# Reading an antibody interface on a Sphingobacterium HPt domain

Our target was an HPt domain-containing protein from Sphingobacterium. The site was a mostly helical surface, with methionines and aromatic side chains bordered by polar ones.

Here is the target sequence: MSKYLYIQPDLIKNNMFGDDQMIKTFIGMYLTHCQTDFNNLSQAVEQQDLAEISSKAHHMKPTMAYIGAKELHVQFQVLETAARRGTDLALILPLFHDLKKQFNHVMMELDHFYSSLS

And here is the starting antibody Fv: VH: QVQLVQSGAEVRKPGASVKVSCKASGDTFSNYIISWVRQAPGQGLEWMGSILPSHGKAAYAQKFQGRVTITADESTSTAYMELSSLRSEDTAIYYCARGDVFYREIDSWGKGTLVTVSS VL: DIQMTQSPSTLSASIGDRVTITCRASEGIYDDLAWYQQKPGKAPKLLIYKAGGLESGAPSRFSGSGSGTDFTLTISSLQPDDFATYYCQQALSLRLTFGGGTKLEIK

Predicted complex (target, then binder):
């Protein structure tokens, strides 16, 4: 059974060059980058700025693809599209809340994977 | 704007080696991936390998494994590609190209370095 | 490695035509596909990022679409400056791969 529900370690290893040390370096950079970008998205949501919500959600997607977080990638796409279309904030907030919960799980898994690499 | 400045054209005999340089101007090297891509006359683009300069690790296309060495010098913001055991088929334009660790599309290309391999 | 199949290899068209070029990945790559334009004697230039994003400074007549394995570059009304070779490239794997190219020629 896979230890990972949200990320795909085999995909990460297959799509990144180098040995385990190089993969660990990339994952370390992603951990910091993703957290920073997510904080910026959270601020855009707090400020109720639909244009910024769309932009910041868009910026989160590439790394989700690189780590194989398929469901979270879809959730960022849904949020981006809803914000771009001017969807009522009352509908945006539940989307963001569910997305934040999964983001936290993904970051926990990615940190565990990081620590498992030599 | 980042500019990638490559060393000048080279002529070599079969069996020799060539080393091409690529200097990045006006940027930090820390988040960038430098890739080497060649294009033989009338042919498409062929990835040779890439390096993350901040870590110093490189990966190579299988076709070039054992013949290509890619290195970087952070202090001079310069990447290098060395191709050994040259053959006439290695006659090509060699491009350096820059992508980002977080957004891997190539956003800057060098102008290319022509390497001619002839007797 | 992820194989990229690009078609057609050569395309003849007239100024004003709508032009479509396709690219297929051997496995799913999300929207991590780039399009490059290359003119003779010049380095390639990024045109489209993330399958559908238009690079800054690129003409609005260029558009990209697709996700997963099937991708399209479209030029809505061909201009003289658009006669060039176009390449797709997957950006999901750090082991980069390019399509074979499409040479767009004046009919």
């Amino acid at each position: 059974m896979s230890k990972y529900l949200y990320i795909q370690p085999d995909l990460i290893k297959n799509n990144m060059f180098g040995d385990d040390q190089m993969i660990k370096t990339f994952i370390g950079m992603y951990l910091t980058h993703c957290q920073t970008d997510f904080n910026n998205l959270s601020q855009a949501v707090e400020q109720q700025d639909l244009a910024e919500i769309s932009s910041k959600a868009h910026h989160m997607k590439p790394t989700m693809a690189y780590i194989g977080a398929k469901e979270l990638h879809v959730q960022f796409q849904v949020l981006e599209t809803a914000a771009r279309r001017g969807t009522d904030l009352a509908l945006i907030l539940p989307l963001f809340h569910d997305l934040k919960k999964q983001f936290n799980h993904v970051m926990m898994e990615l940190d565990h994977f990081y620590s498992s690499l030599s | 704007q980042v500019q990638l400045v490559q060393s000048g054209a080279e002529v070599r005999k079969p069996g020799a080696s060539v080393k091409v340089s690529c200097k990045a101007s006006g940027d930090t090297f820390s988040n960038y991936i430098i890739s080497w891509v060649r294009q033989a006359p009338g042919q498409g683009l062929e990835w040779m390998g890439s390096i993350l300069p901040s870590h110093g690790k490189a990966a190579y296309a299988q076709k070039f494994q054992g013949r290509v060495t890619i290195t970087a010098d952070e202090s001079t913001s310069t990447a290098y590609m060395e191709l050994s055991s040259l053959r006439s088929e290695d006659t090509a334009i060699y491009y350096c190209a820059r992508g980002d660790v977080f957004y891997r599309e190539i956003d800057s290309w060098g102008k290319g370095t022509l390497v001619t391999v002839s007797s | 490695d992820i194989q990229m199949t690009q078609s057609p290899s050569t395309l003849s068209a007239s100024i004003g035509d709508r032009v479509t070029i396709t690219c297929r990945a051997s496995e799913g790559i999300y929207d991590d596909l780039a399009w490059y334009q290359q003119k003779p004697g010049k380095a390639p230039k990024l045109l489209i990022y993330k399958a559908g994003g238009l690079e800054s400074g690129a003409p609005s007549r260029f558009s990209g679409s697709g996700s997963g394995t099937d991708f399209t570059l479209t030029i809505s009304s061909l201009q003289p400056d658009d006669f060039a070779t176009y390449y797709c490239q997957q950006a999901l794997s750090l082991r980069l791969t390019f399509g074979g190219g499409t040479k767009l020629e004046i009919k």

I number residues sequentially along each chain, rather than by an antibody convention. Every structure and outcome here was computed, and no affinity was measured.

At the start, heavy-chain CDR-H2 lay over target F17, M22 and F26, while CDR-H3 reached target Y30, P62 and Y66. The light chain spanned the site from target N15 to H73. Each candidate was built on the best design so far, which I call the template, and compared with it.

## 1. Light-chain L94R

Looking at L94R, the predicted binding verdict was strongly unfavorable. In CDR-L3, the leucine had nestled against target M16, F17 and F26, with a backbone hydrogen bond to target N15. With arginine, no reliable complex emerged. I would infer that this greasy patch had little to offer a positive charge.

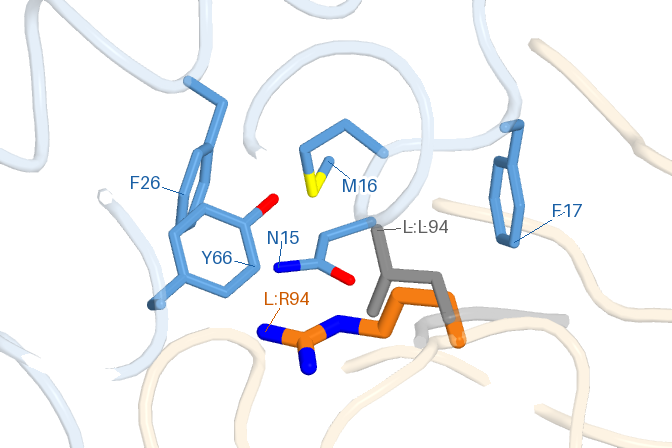
Light-chain L94R is shown by target N15, M16, F17, F26 and Y66, with the old side chain gray, the new one orange and target residues blue. Each close-up shows one of several predicted models, with close polar atoms joined by dashes; the text goes by what most predictions agree on, which may be fewer bonds.

## 2. Light-chain S93G

Next door, S93G sent predicted binding sharply down. The serine had rested against target N15, and the glycine version could not be placed with confidence. So modest a contact hardly explains the drop, although glycine may have loosened the backbone that positioned light-chain L94.

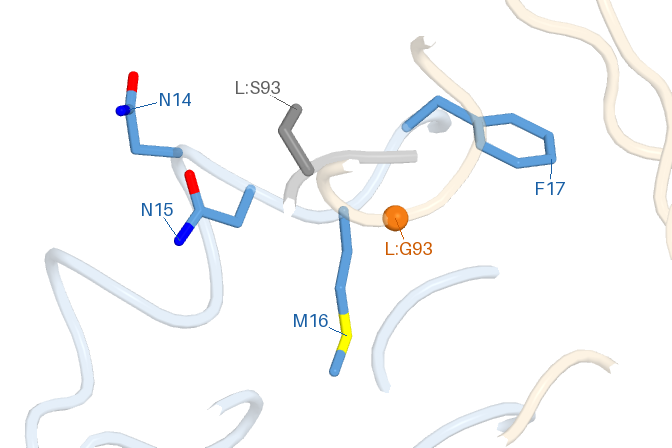
Light-chain S93G is overlaid on the template's pose near target N14, N15, M16 and F17.

## 3. Heavy-chain R104P

The outcome of R104P was a large predicted loss of binding. This CDR-H3 arginine had hydrogen-bonded to target Y30, and it both leaned on target Y66 and bonded to it through the backbone. Proline has no hydrogen to donate and constrains a loop, which may be why the model found no convincing arrangement.

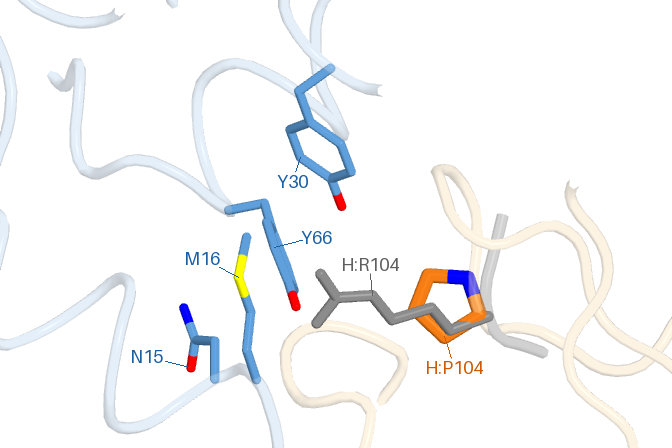
Heavy-chain R104P appears with target N15, M16, Y30 and Y66.

## 4. Heavy-chain F102Y/R104F

The effect of F102Y/R104F on modelled binding was strongly negative. Heavy-chain F102 had lain against target M29, Y30 and H33. This candidate gave that ring a hydroxyl and removed the arginine that bonded to target Y30. Its docking was uncertain, and we cannot divide the blame between the mutations.

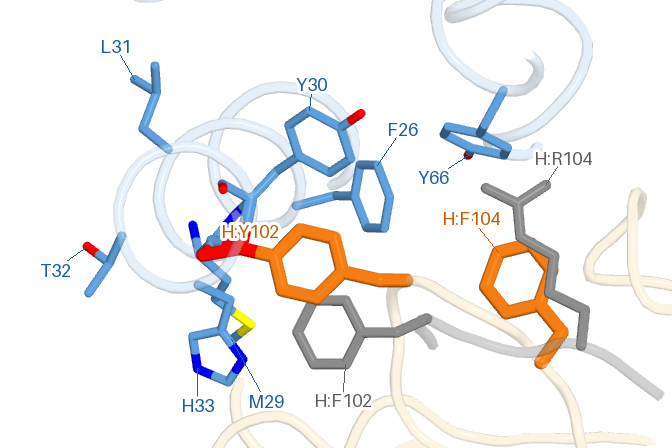
Heavy-chain F102Y/R104F is drawn among target F26, M29, Y30, H33 and Y66.

## 5. Light-chain L94K

For L94K, the computed verdict was heavily unfavorable. Lysine, like arginine, left no trustworthy complex where leucine had met target M16, F17 and F26. Both replacements have long carbon stems, so I suspect their charged tips were the trouble. The original template stayed.

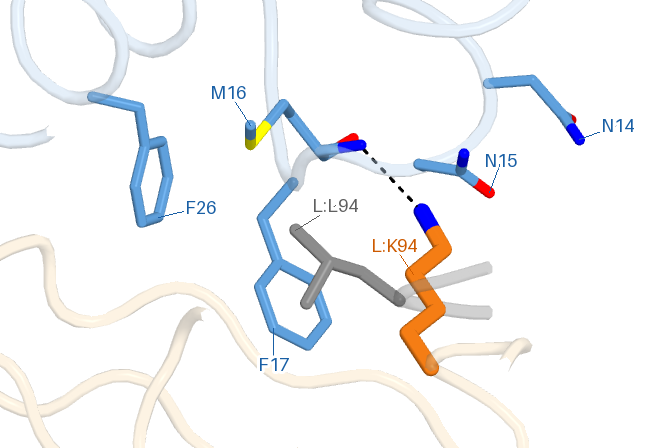
Light-chain L94K is shown beside target N15, M16, F17 and F26.

## 6. Heavy-chain R104P with light-chain Y30I

With heavy-chain R104P and light-chain Y30I, expected binding fell steeply. The CDR-L1 tyrosine had spread across target A65, K70 and H73, and isoleucine offers a smaller surface. But proline alone had already left the binding mode unresolved, as it was here, so we learned little about the isoleucine.

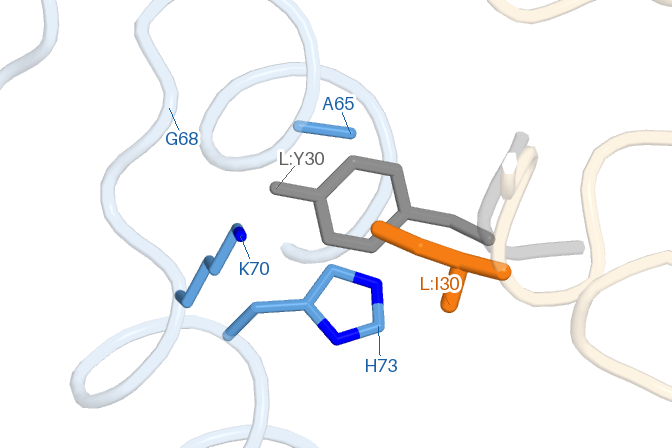
Light-chain Y30I is pictured with target A65, G68, K70 and H73.

## 7. Heavy-chain A59E

The outcome of A59E was no real change in predicted binding. Alanine and glutamate both touched target F17 from CDR-H2, and nearby heavy-chain K57 added contact with target D19. Perhaps this position was open enough for the charge to stay in water. The mutation was not kept.

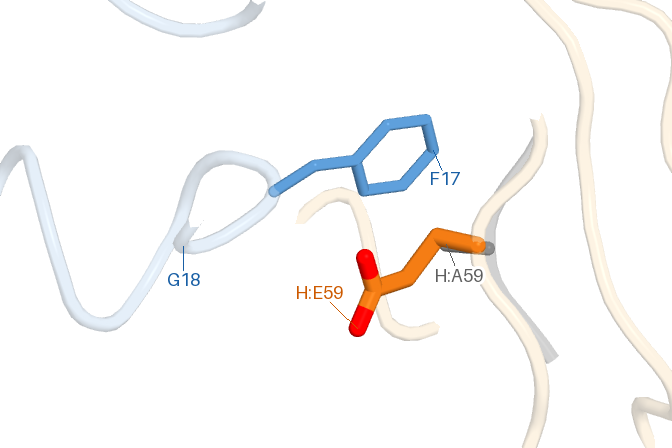
Heavy-chain A59E appears next to target F17 and G18.

## 8. Light-chain A91G

The effect of A91G on predicted binding was positive, and this candidate became the template. Before and after, this CDR-L3 residue only grazed target Y66, so look at its surroundings. Target Y66 traded a hydrogen bond with the heavy-chain R104 backbone for one with the heavy-chain Y103 backbone, and gained another with light-chain D32. Meanwhile, light-chain D31 lost its salt bridge to target K61. Removing a methyl group may have let the loops resettle around the tyrosine.

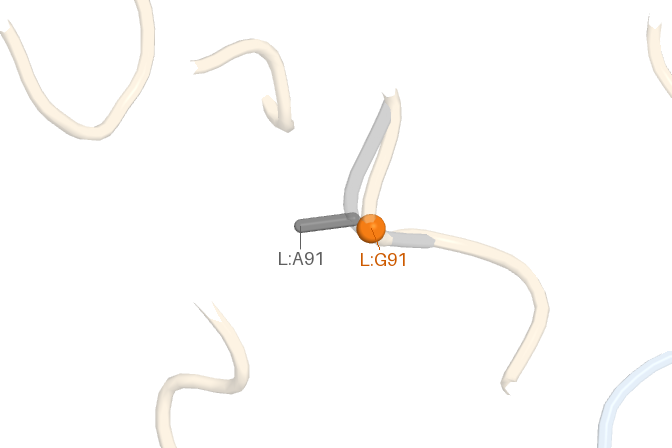
Light-chain A91G is shown with no target residue close enough to draw.

## 9. Heavy-chain R104F with light-chain Y30F

Looking at heavy-chain R104F with light-chain Y30F, the modelled verdict was unfavorable. Light-chain F30 kept the tyrosine's contacts. Heavy-chain F104 met target F26 and Y66, with a backbone bond to the latter, but gave up the hydrogen bond to target Y30. The new bonds to target Y66 from the previous candidate also vanished, although the salt bridge to target K61 returned. Extra aromatic contact apparently did not repay the polar losses, but neither mutation was tested alone.

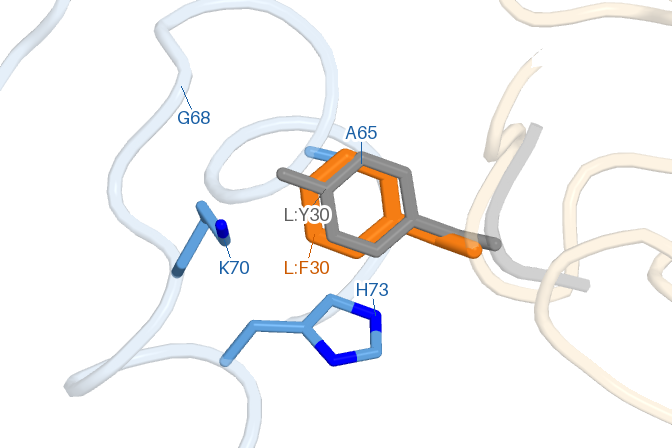
Light-chain Y30F is drawn against target A65, G68, K70 and H73.

## 10. Heavy-chain K57L with light-chain K50V

With heavy-chain K57L and light-chain K50V, predicted binding stayed put. The heavy-chain leucine surrendered a salt bridge to target D19, kept contact with target M22 and added Q21 and T25. In CDR-L2, valine touched target H58, whereas lysine had touched target P62 and hydrogen-bonded to Y66. The other bonds around target Y66 reshuffled again. Gains and losses may have cancelled, and the template was unchanged.

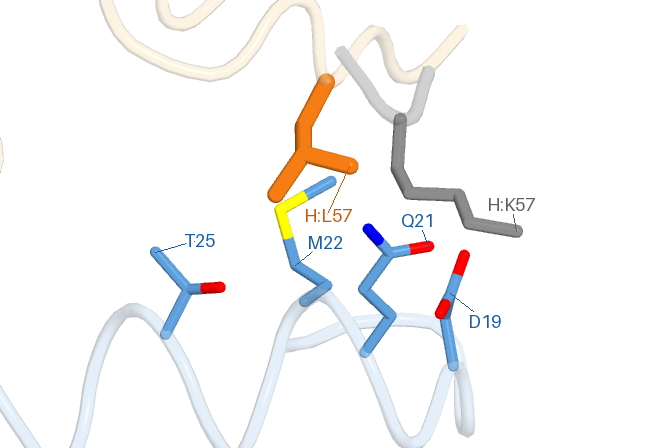
Heavy-chain K57L is shown among target D19, Q21, M22 and T25.

## 11. Light-chain Y30L/L94K

The outcome of Y30L/L94K was a severe loss of computed binding, with no dependable structure. The candidate removed the ring lying across target A65, K70 and H73, and again put a charge by target M16, F17 and F26. L94K alone had been similarly damaging on the earlier template, so Y30L could not be judged separately.

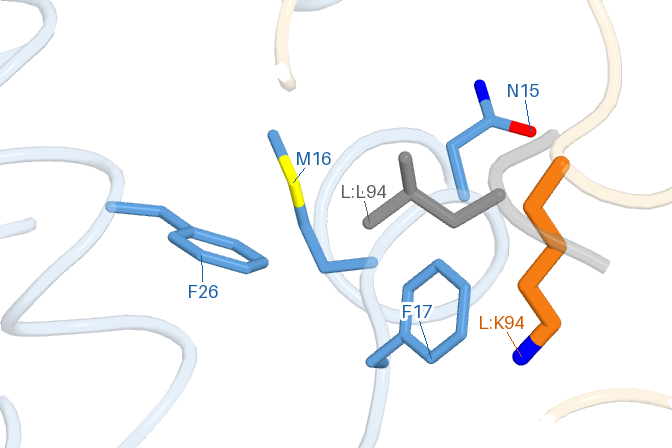
Light-chain L94K appears with target N15, M16, F17 and F26.

## 12. Light-chain D32L/K50R

The effect of D32L/K50R on expected binding was positive, and both mutations entered the template. Notice that both old side chains had hydrogen-bonded to target Y66. Now the CDR-L1 leucine pressed against target P62 and Y66, while the arginine merely brushed target H58 and P62. The backbone bond to target Y66 passed from heavy-chain Y103 to F102. A nonpolar cover plausibly suited the proline and tyrosine rings, though the credit belongs to the pair.

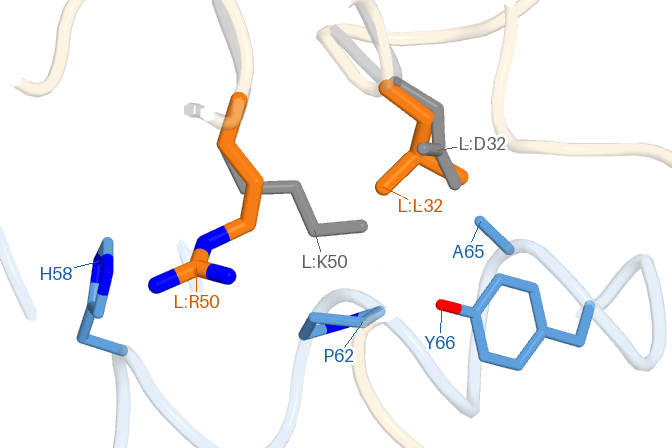
Light-chain D32L/K50R is pictured with target H58, P62, A65 and Y66.

## 13. Heavy-chain L52N

For L52N, the predicted verdict was strongly unfavorable. This CDR-H2 leucine had sat against target F26, and with asparagine the antibody had no credible placement. The side chains are similar in size, which suggests that a polar amide was a poor partner for the phenyl ring.

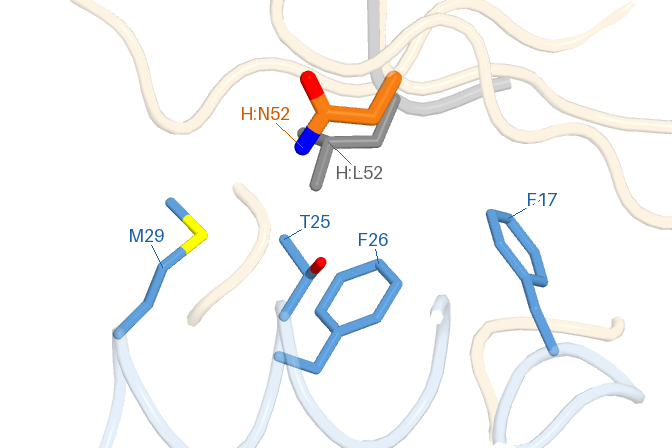
Heavy-chain L52N is overlaid on the template's pose near target F17, T25, F26 and M29.

## 14. Heavy-chain S50F

With S50F, predicted binding went up, and the mutation was kept. Serine in CDR-H2 had touched only target F17, whereas phenylalanine also reached target M22 and F26. Heavy-chain H55 and K57 picked up contact with target M29 and T25, respectively, while heavy-chain N31 and V101 let go of target M29 and Y30. The ring probably filled hydrophobic space that serine had left vacant.

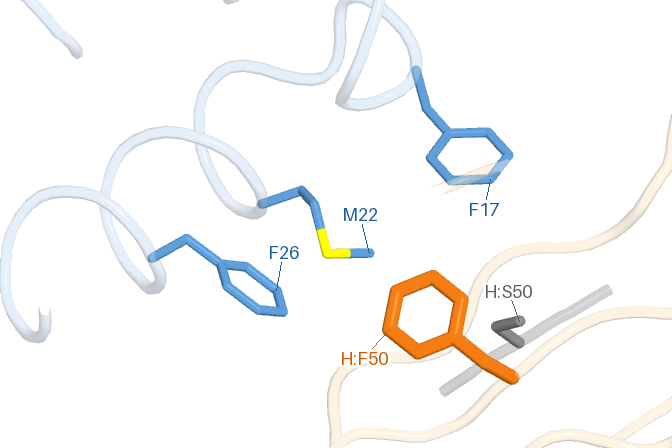
Heavy-chain S50F is shown with target F17, M22 and F26.

## What this target wants

That last candidate was the best overall, combining heavy-chain S50F with light-chain D32L/K50R/A91G. Its interface was confidently modelled, and its predicted binding was far better than at the start.

Here is the final sequence: VH: QVQLVQSGAEVRKPGASVKVSCKASGDTFSNYIISWVRQAPGQGLEWMGFILPSHGKAAYAQKFQGRVTITADESTSTAYMELSSLRSEDTAIYYCARGDVFYREIDSWGKGTLVTVSS VL: DIQMTQSPSTLSASIGDRVTITCRASEGIYDLLAWYQQKPGKAPKLLIYRAGGLESGAPSRFSGSGSGTDFTLTISSLQPDDFATYYCQQGLSLRLTFGGGTKLEIK

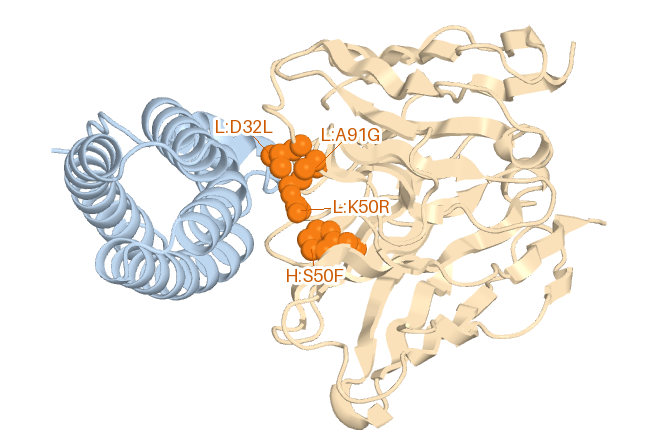
The whole final complex shows the target in pale blue, the binder in pale orange and the side chains changed from the start as orange spheres.

The predictions favored nonpolar cover for target M16, F17, M22 and F26, supplied by leucines at light-chain 94 and heavy-chain 52 and a phenylalanine at heavy-chain 50. Around target P62 and Y66, they favored glycine at light-chain 91 and leucine at light-chain 32, the latter tested only alongside light-chain R50.

They also favored keeping light-chain S93 by target N15, and heavy-chain R104 as a hydrogen-bond partner for target Y30. Aromatic rings remained at heavy-chain 102 and light-chain 30, although no candidate isolated their value.

The things to avoid, by these predictions, were positive charge at light-chain 94, asparagine at heavy-chain 52, proline at heavy-chain 104 and glycine at light-chain 93. Above all, the models favored filling the hydrophobic patch around target F17 and F26 while preserving the loops that reached it.